Client: How can a small helical binder cover a patch of oily side chains while accommodating the charges around it? The target is a putative HTH-domain transcriptional regulator from Halapricum desulfuricans.

Target sequence: MAESTVSQRGWELVAEHDGMALVLGAIVELDPAESYTRAELADAAGMSLKDLYLSETITALTDIGLLDRDESDGEVTYAIDDDSPVYERAVGFEQALTE

Starting minibinder: SEELIEKLVKKAKKNPDVAFAIATLAFPPEESEELREAYEELARAYKKAKRSGGGEDEEDEEELEKAIRRFLRAARDYEEALN

In silico complex, binder last:
């Protein structure tokens, strides 16, 4: 029986997905009350849409619960789950930088 | 594994924001005293590296690399203790 821990799998995602630092950095600065298309997330992260897509970073972040995929308006958007443990850690680490 | 840790250190040399991503996606820092202390060291080293503007102060870069290794080894040790 193989068990992956969230921690081991989490930081492996940074090694596996080149855009992870950029997208996470953008997410903590974006308004979590809004939903975003892939193009809007790429722009916020400073990545081309092609690079974001090929990195599979959005898929990885959706799998761990930071992003919620929504298709209800006829286009795919992603909402930020500001209650997720990942979001809480990102905000907490950023706050440590401000003293 | 050690190979993965060194890959992440190499990425952090090019972009210190990799340390932010590592801290965000790893274990919660309150899970052990060792992990909490390593997390705090990582946060301090990241702040210094961001303030230096990248590549101007080799001591800050070495401190960040050391902090990343310490944190990831602490996370690995904590995970192994759970299993």
């Amino acid at each position: 029986m193989a068990e992956s821990t969230v921690s081991q799998r989490g930081w492996e995602l940074v090694a596996e997905h080149d855009g992870m630092a950029l997208v996470l950095g953008a997410i903590v600065e974006l308004d979590p009350a809004e939903s975003y298309t892939r193009a809007e997330l790429a722009d916020a992260a400073g990545m081309s849409l092609k690079d974001l897509y090929l990195s599979e970073t959005i898929t990885a972040l959706t799998d761990i619960g930071l992003l919620d995929r929504d298709e209800s308006d006829g286009e795919v958007t992603y909402a930020i789950d500001d209650d997720s443990p990942v979001y809480e850690r990102a905000v907490g680490f950023e706050q440590a930088l401000t003293e | 594994s050690e190979e993965l840790i060194e890959k992440l250190v190499k990425k952090a040399k090019k972009n210190p924001d990799v340390a932010f991503a590592i801290a965000t996606l790893a274990f919660p820092p309150e899970e052990s005293e060792e992990l909490r202390e390593a997390y705090e060291e990582l946060a301090r080293a990241y702040k210094k590296a961001k303030r230096s503007g990248g590549g101007e102060d080799e001591e800050d870069e070495e401190e960040l690399e050391k902090a990343i290794r310490r944190f990831l080894r602490a996370a690995r040790d904590y995970e192994e203790a759970l299993n």

Consultant: Burying nonpolar surface generally helps, while burying an unpaired polar group is costly. All structures and outcomes here are computed predictions, not measurements. Residues belong to the binder unless marked as the target's.

Client: T24I/K50R and the starting design are predicted to bind about equally. True or false?

Consultant: True, so the start remains the running best. On helix 2, I24 keeps threonine's contacts with target L24, R89 and A90 but loses target V86. On helix 3, previously unengaged position 50 gains a salt bridge to target E94, without a net benefit.

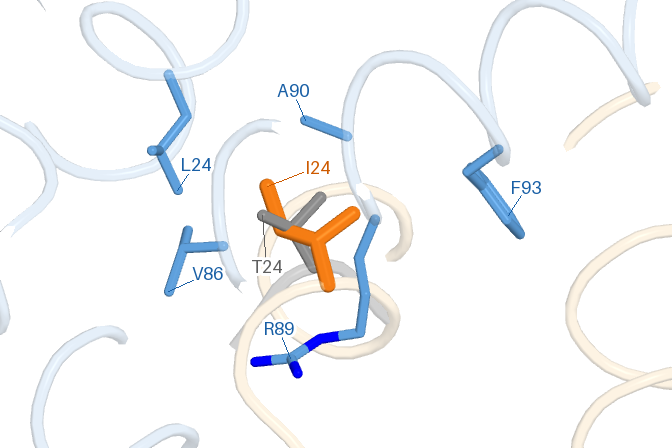
T24I near target L24, R89 and A90, with the old side chain gray, the new one orange and target residues blue. Throughout, dashed lines are the polar contacts of just the one model drawn; the description keeps to bonds found in a majority of the models.

Client: Would F27Q/A43T make a stronger or weaker binder?

Consultant: Neither; predicted binding is comparable. Loop residue Q27 rests against target R89, which phenylalanine only grazes, and T43 on helix 3 preserves alanine's contact with target F93.

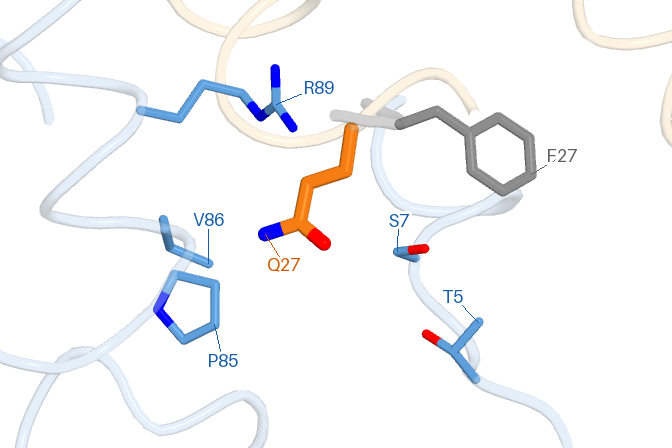
F27Q beside target S7 and R89.

Client: Does I22M/P28V do anything to binding?

Consultant: Yes, it weakens predicted binding. M22 on helix 2 meets target V14 more fully, but the loop loses proline's light touch on target R89, and K47 loses its hydrogen bond to the target L97 backbone. Removing proline may loosen the loop.

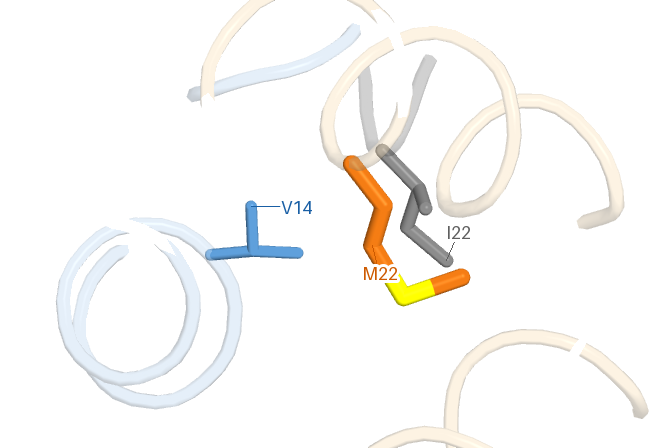
I22M beside target V14.

Client: A23R/A43M binds about as well as the running best. True or false?

Consultant: False; it is predicted to bind worse. R23 on helix 2 still touches target F93, but position 43 and Y46 both lose that ring. Long replacements for these alanines may crowd it.

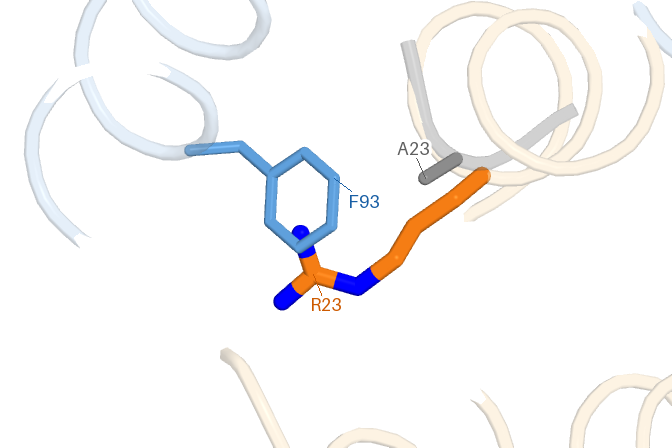
A23R beside target F93.

Client: Would you call T24I/F27M stronger or weaker?

Consultant: Neither, by prediction. I24 trades target V86 for target F93, while M27, like phenylalanine, only brushes target R89.

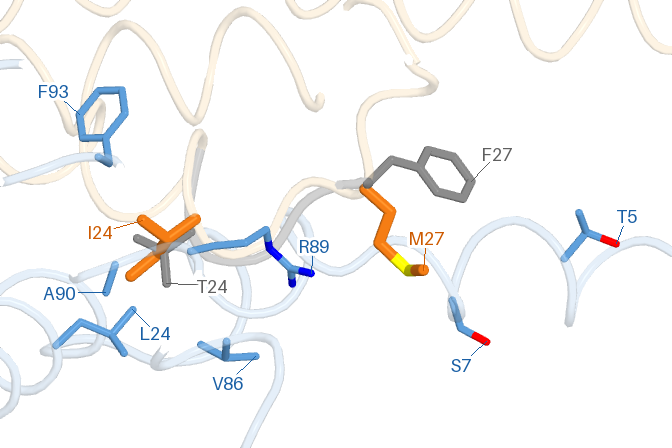
T24I/F27M among target V86, R89 and F93.

Client: Does F20A/A26G affect binding at all?

Consultant: Not really; it is modelled as neutral. On helix 2, F20 spans target L24, G25, V28, A90 and F93, whereas alanine reaches only the last. In the loop, G26 exchanges packing against target W11 for a backbone hydrogen bond to target S7.

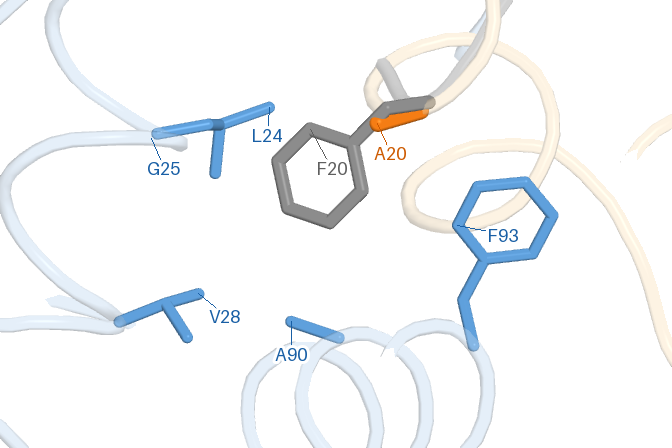
F20A facing target L24, V28 and F93.

Client: I22W/Y39Q matches the running best. True or false?

Consultant: False; predicted binding is far worse, with no reliable placement of the binder. Beforehand, I22 grazes target V14, and Y39 on helix 3 lies against target F93. Tryptophan may be too bulky, though its effect is not isolated.

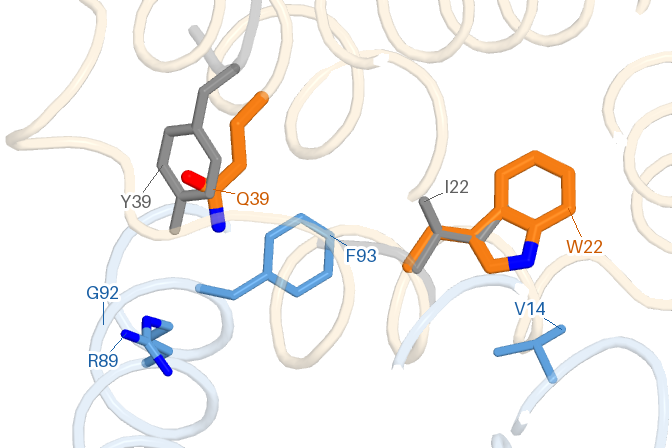
I22W/Y39Q near target V14 and F93.

Client: Would F20A/F27M be stronger or weaker?

Consultant: Neither, in the predictions. A20 again retains only target F93, and M27 settles against target R89. The contacts don't explain why losing the F20 ring costs so little.

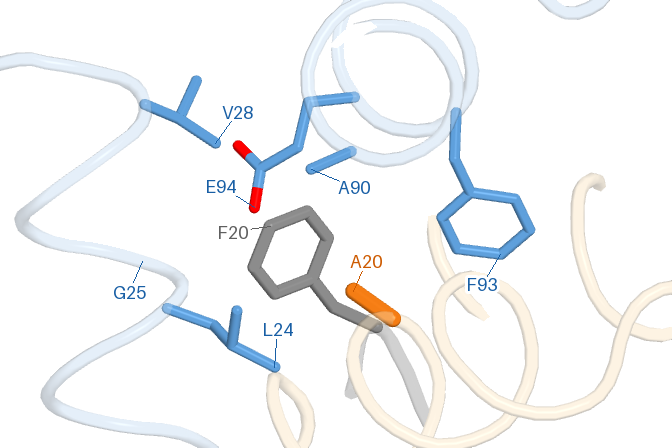
F20A near target V28, A90 and F93.

Client: Does A21Q/A26R change binding?

Consultant: Yes, predicted binding falls sharply, and no dependable complex emerges. A21 on helix 2 nestles against target V14 and A21, and the binder's A26 against target W11. One or both spots probably lack room for a long polar side chain.

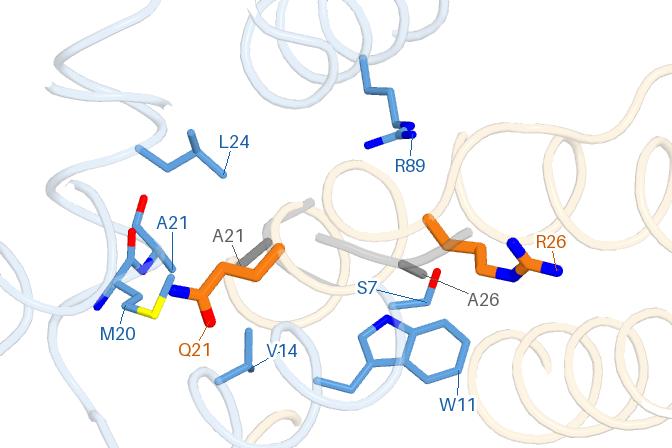
A21Q/A26R beside target W11, V14 and A21.

Client: F27Q/E31P leaves binding about equal. True or false?

Consultant: False; it is computed to bind worse. Q27 again meets target R89, and loop position 31 has no lasting target contact either way. Since F27Q is tolerated alongside A43T, proline's backbone constraint is the likelier cause.

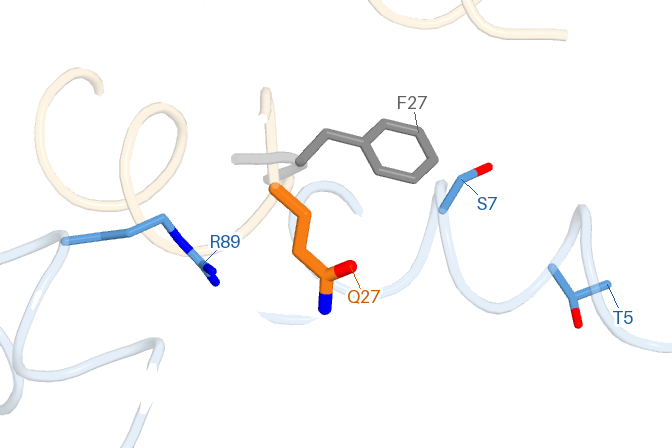
F27Q near target T5, S7 and R89.

Client: With T24I/A75N, is the binder stronger or weaker?

Consultant: Stronger, by prediction, and this candidate becomes the running best. I24 lies against target L24, V86, R89 and A90, a largely nonpolar patch suited to isoleucine. Position 24's backbone hydrogen bond to target R89 gives way to ones from A23 and F27. On helix 4, N75 reaches target W11, which alanine does not. Earlier T24I pairings are neutral, so N75 or the combination may be responsible.

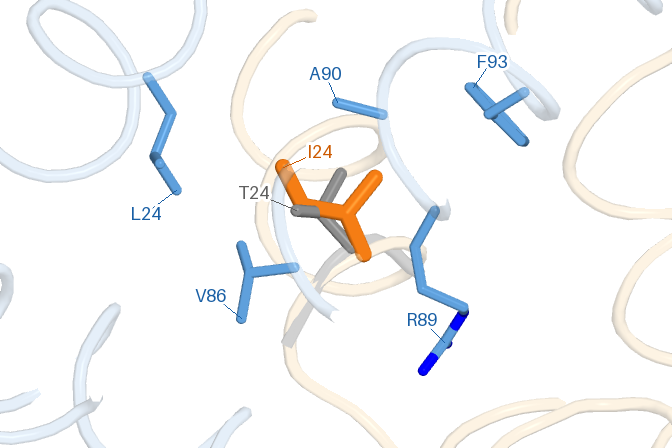
T24I among target L24, V86, R89 and A90.

Client: Does P29E/A43I do anything?

Consultant: Yes, it greatly weakens modelled binding. Loop position 29 loses its faint contact with target R89. I43 reaches target A96 as well as target F93, but A23 loses its hydrogen bond to target R89. A looser loop or crowding at position 43 could be responsible.

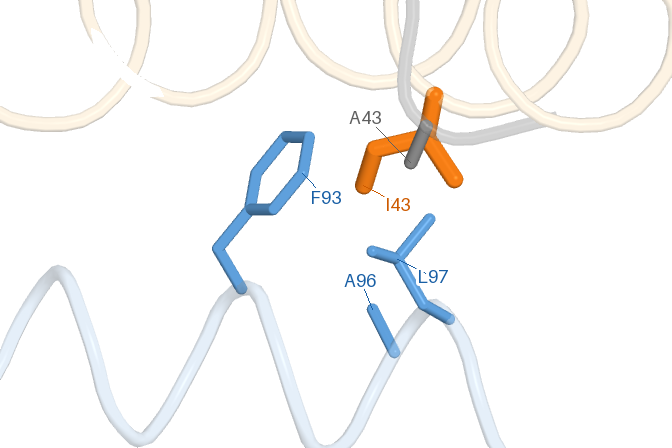
A43I beside target F93, A96 and L97.

Client: F20H/I24K and the running best bind about equally. True or false?

Consultant: False; expected binding is far worse, with no trustworthy arrangement. F20 and I24 both cover the nonpolar patch around target L24 and A90. Since position 20 tolerates alanine, burying lysine's charge is the main suspect, although histidine may contribute.

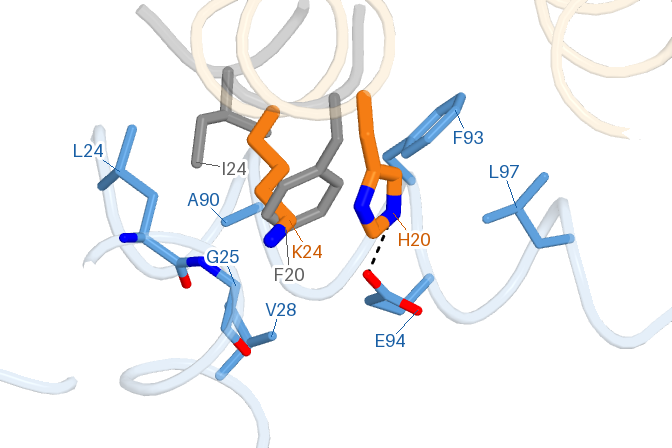
F20H/I24K facing target L24, A90 and F93.

Client: Would K50R/R76E give a stronger or weaker binder?

Consultant: A stronger one, the predictions say, and both mutations join the running best. R50 forms a salt bridge with target E94 that lysine lacks. On helix 4, previously unengaged position 76 now skims target R9 and W11, and glutamate plausibly suits that arginine's charge. The same bridge brings no gain in T24I/K50R, so it cannot take sole credit.

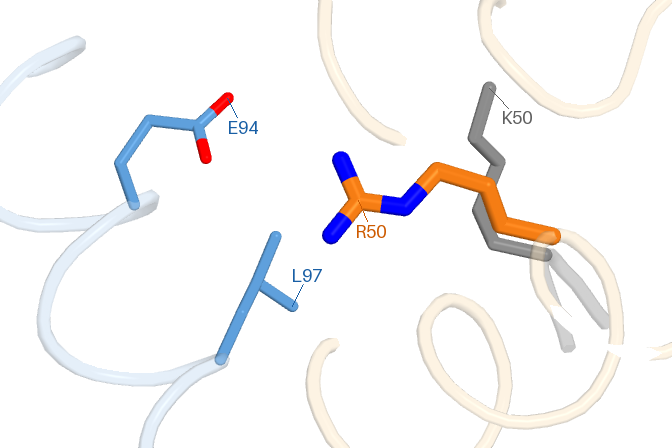
K50R near target E94 and L97.

Client: Does R50E/L72V matter for binding?

Consultant: Yes, predicted binding is much weaker. The salt bridge to target E94 disappears, and two acids may now repel. On helix 4, the smaller V72 still touches target W11, which suggests the charge reversal matters more.

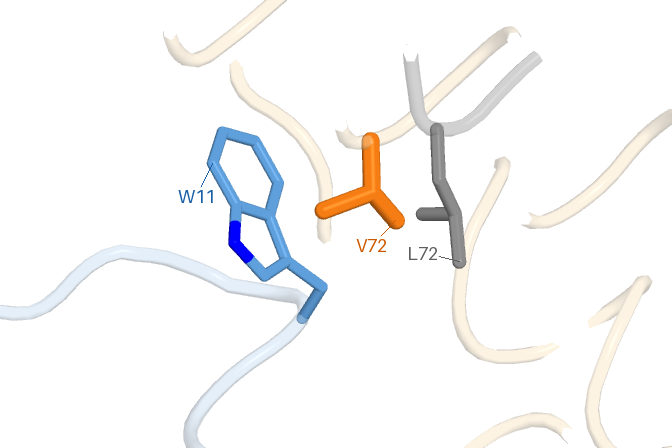
L72V beside target W11.

Client: I24Q/L25Q is on a par with the running best. True or false?

Consultant: False; it is predicted to bind far worse, without a credible docking position. These helix 2 neighbours normally share target L24 and V86, with L25 also covering target G10 and M20. Amides probably shed water there without finding hydrogen-bond partners.

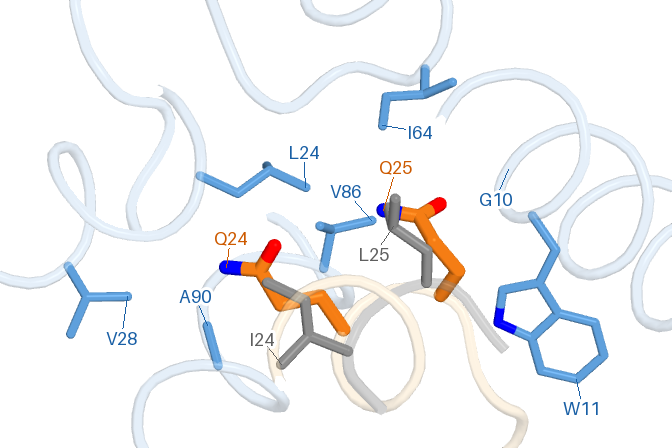
I24Q/L25Q among target G10, L24 and V86.

Client: Is F20Y/E79Y stronger or weaker?

Consultant: Far weaker, as modelled. Y20 gains a hydrogen bond to target E94 but leaves target V28 and A90. On helix 4, Y79 touches target Q8, giving up glutamate's salt bridge to target R9. Either loss could outweigh the new bond.

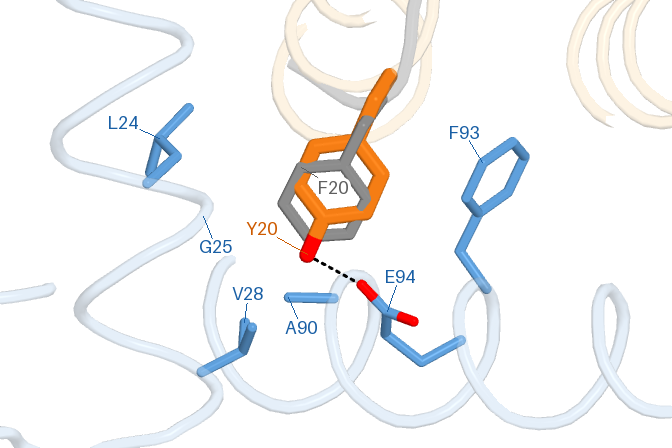
F20Y near target V28, A90 and E94.

Client: Does I22L/Y39E shift binding?

Consultant: Not really; the prediction is neutral, so the running best stands. L22 sits more firmly against target W11 and V14, and E39 still contacts target F93, suggesting that position 39 needs no ring.

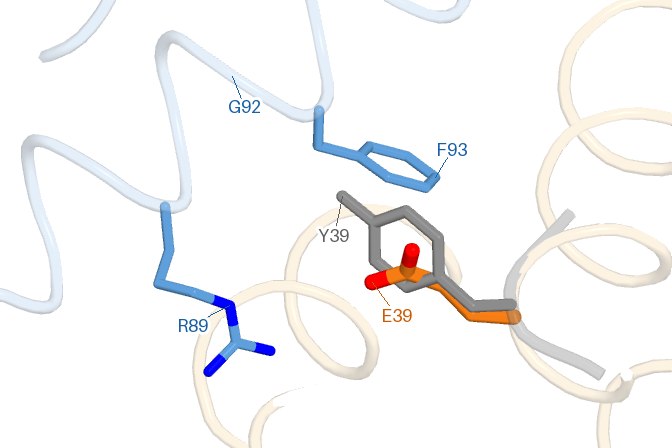
Y39E beside target R89, G92 and F93.

Client: L8E/Y39W binds about like the running best. True or false?

Consultant: False; computed binding is far worse. On helix 1, E8 keeps leucine's contacts with target W11, V14 and A15 and adds a hydrogen bond to that alanine's backbone, but puts charge in oily surroundings. W39 stays against target F93, while A23 and F27 lose their hydrogen bonds to target R89. Buried charge is a plausible cause, as is tryptophan's bulk.

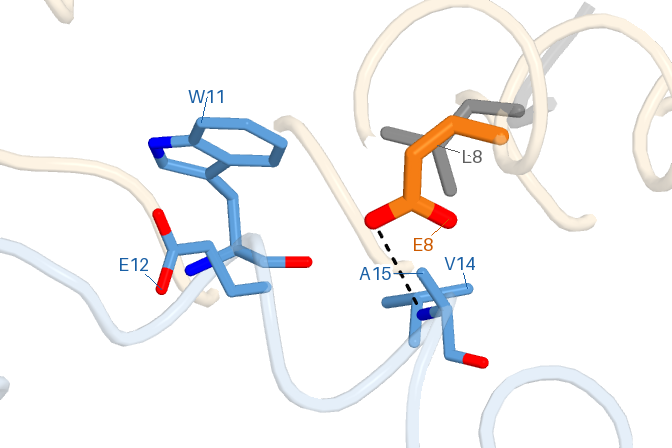
L8E among target W11, V14 and A15.

Client: Which design comes out best overall?

Consultant: The one carrying T24I/K50R/A75N/R76E, which is predicted to bind far better than the start, with a confidently modelled interface.

Final sequence: SEELIEKLVKKAKKNPDVAFAIAILAFPPEESEELREAYEELARAYKKARRSGGGEDEEDEEELEKAIRRFLRANEDYEEALN

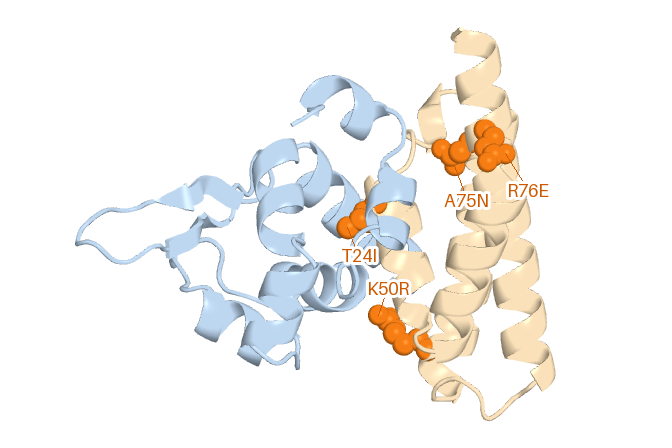
The final complex, with the target pale blue, the binder pale orange and the side chains of T24I/K50R/A75N/R76E as orange spheres.

Client: So what does this target want from a binder?

Consultant: The predictions favor a nonpolar centre, with I24 and L25 over target L24 and V86, and L8 against target W11, V14 and A15. L72 and N75 also flank target W11. Small side chains seem to suit positions 21, 23, 26 and 43, while backbone groups around the loop hydrogen-bond to target R89. At the rim, the favored design pairs opposite charges: K11 with target D18, R50 with target E94, and E79 with target R9.

Some positions look forgiving: 20 accepts alanine, 27 glutamine or methionine, and 39 glutamate. Because the mutations come in pairs, individual blame is an inference, but the predictions disfavor polar or charged groups in the centre, bulk at the snug alanines, moving prolines into or out of the loop, and breaking the rim's salt bridges.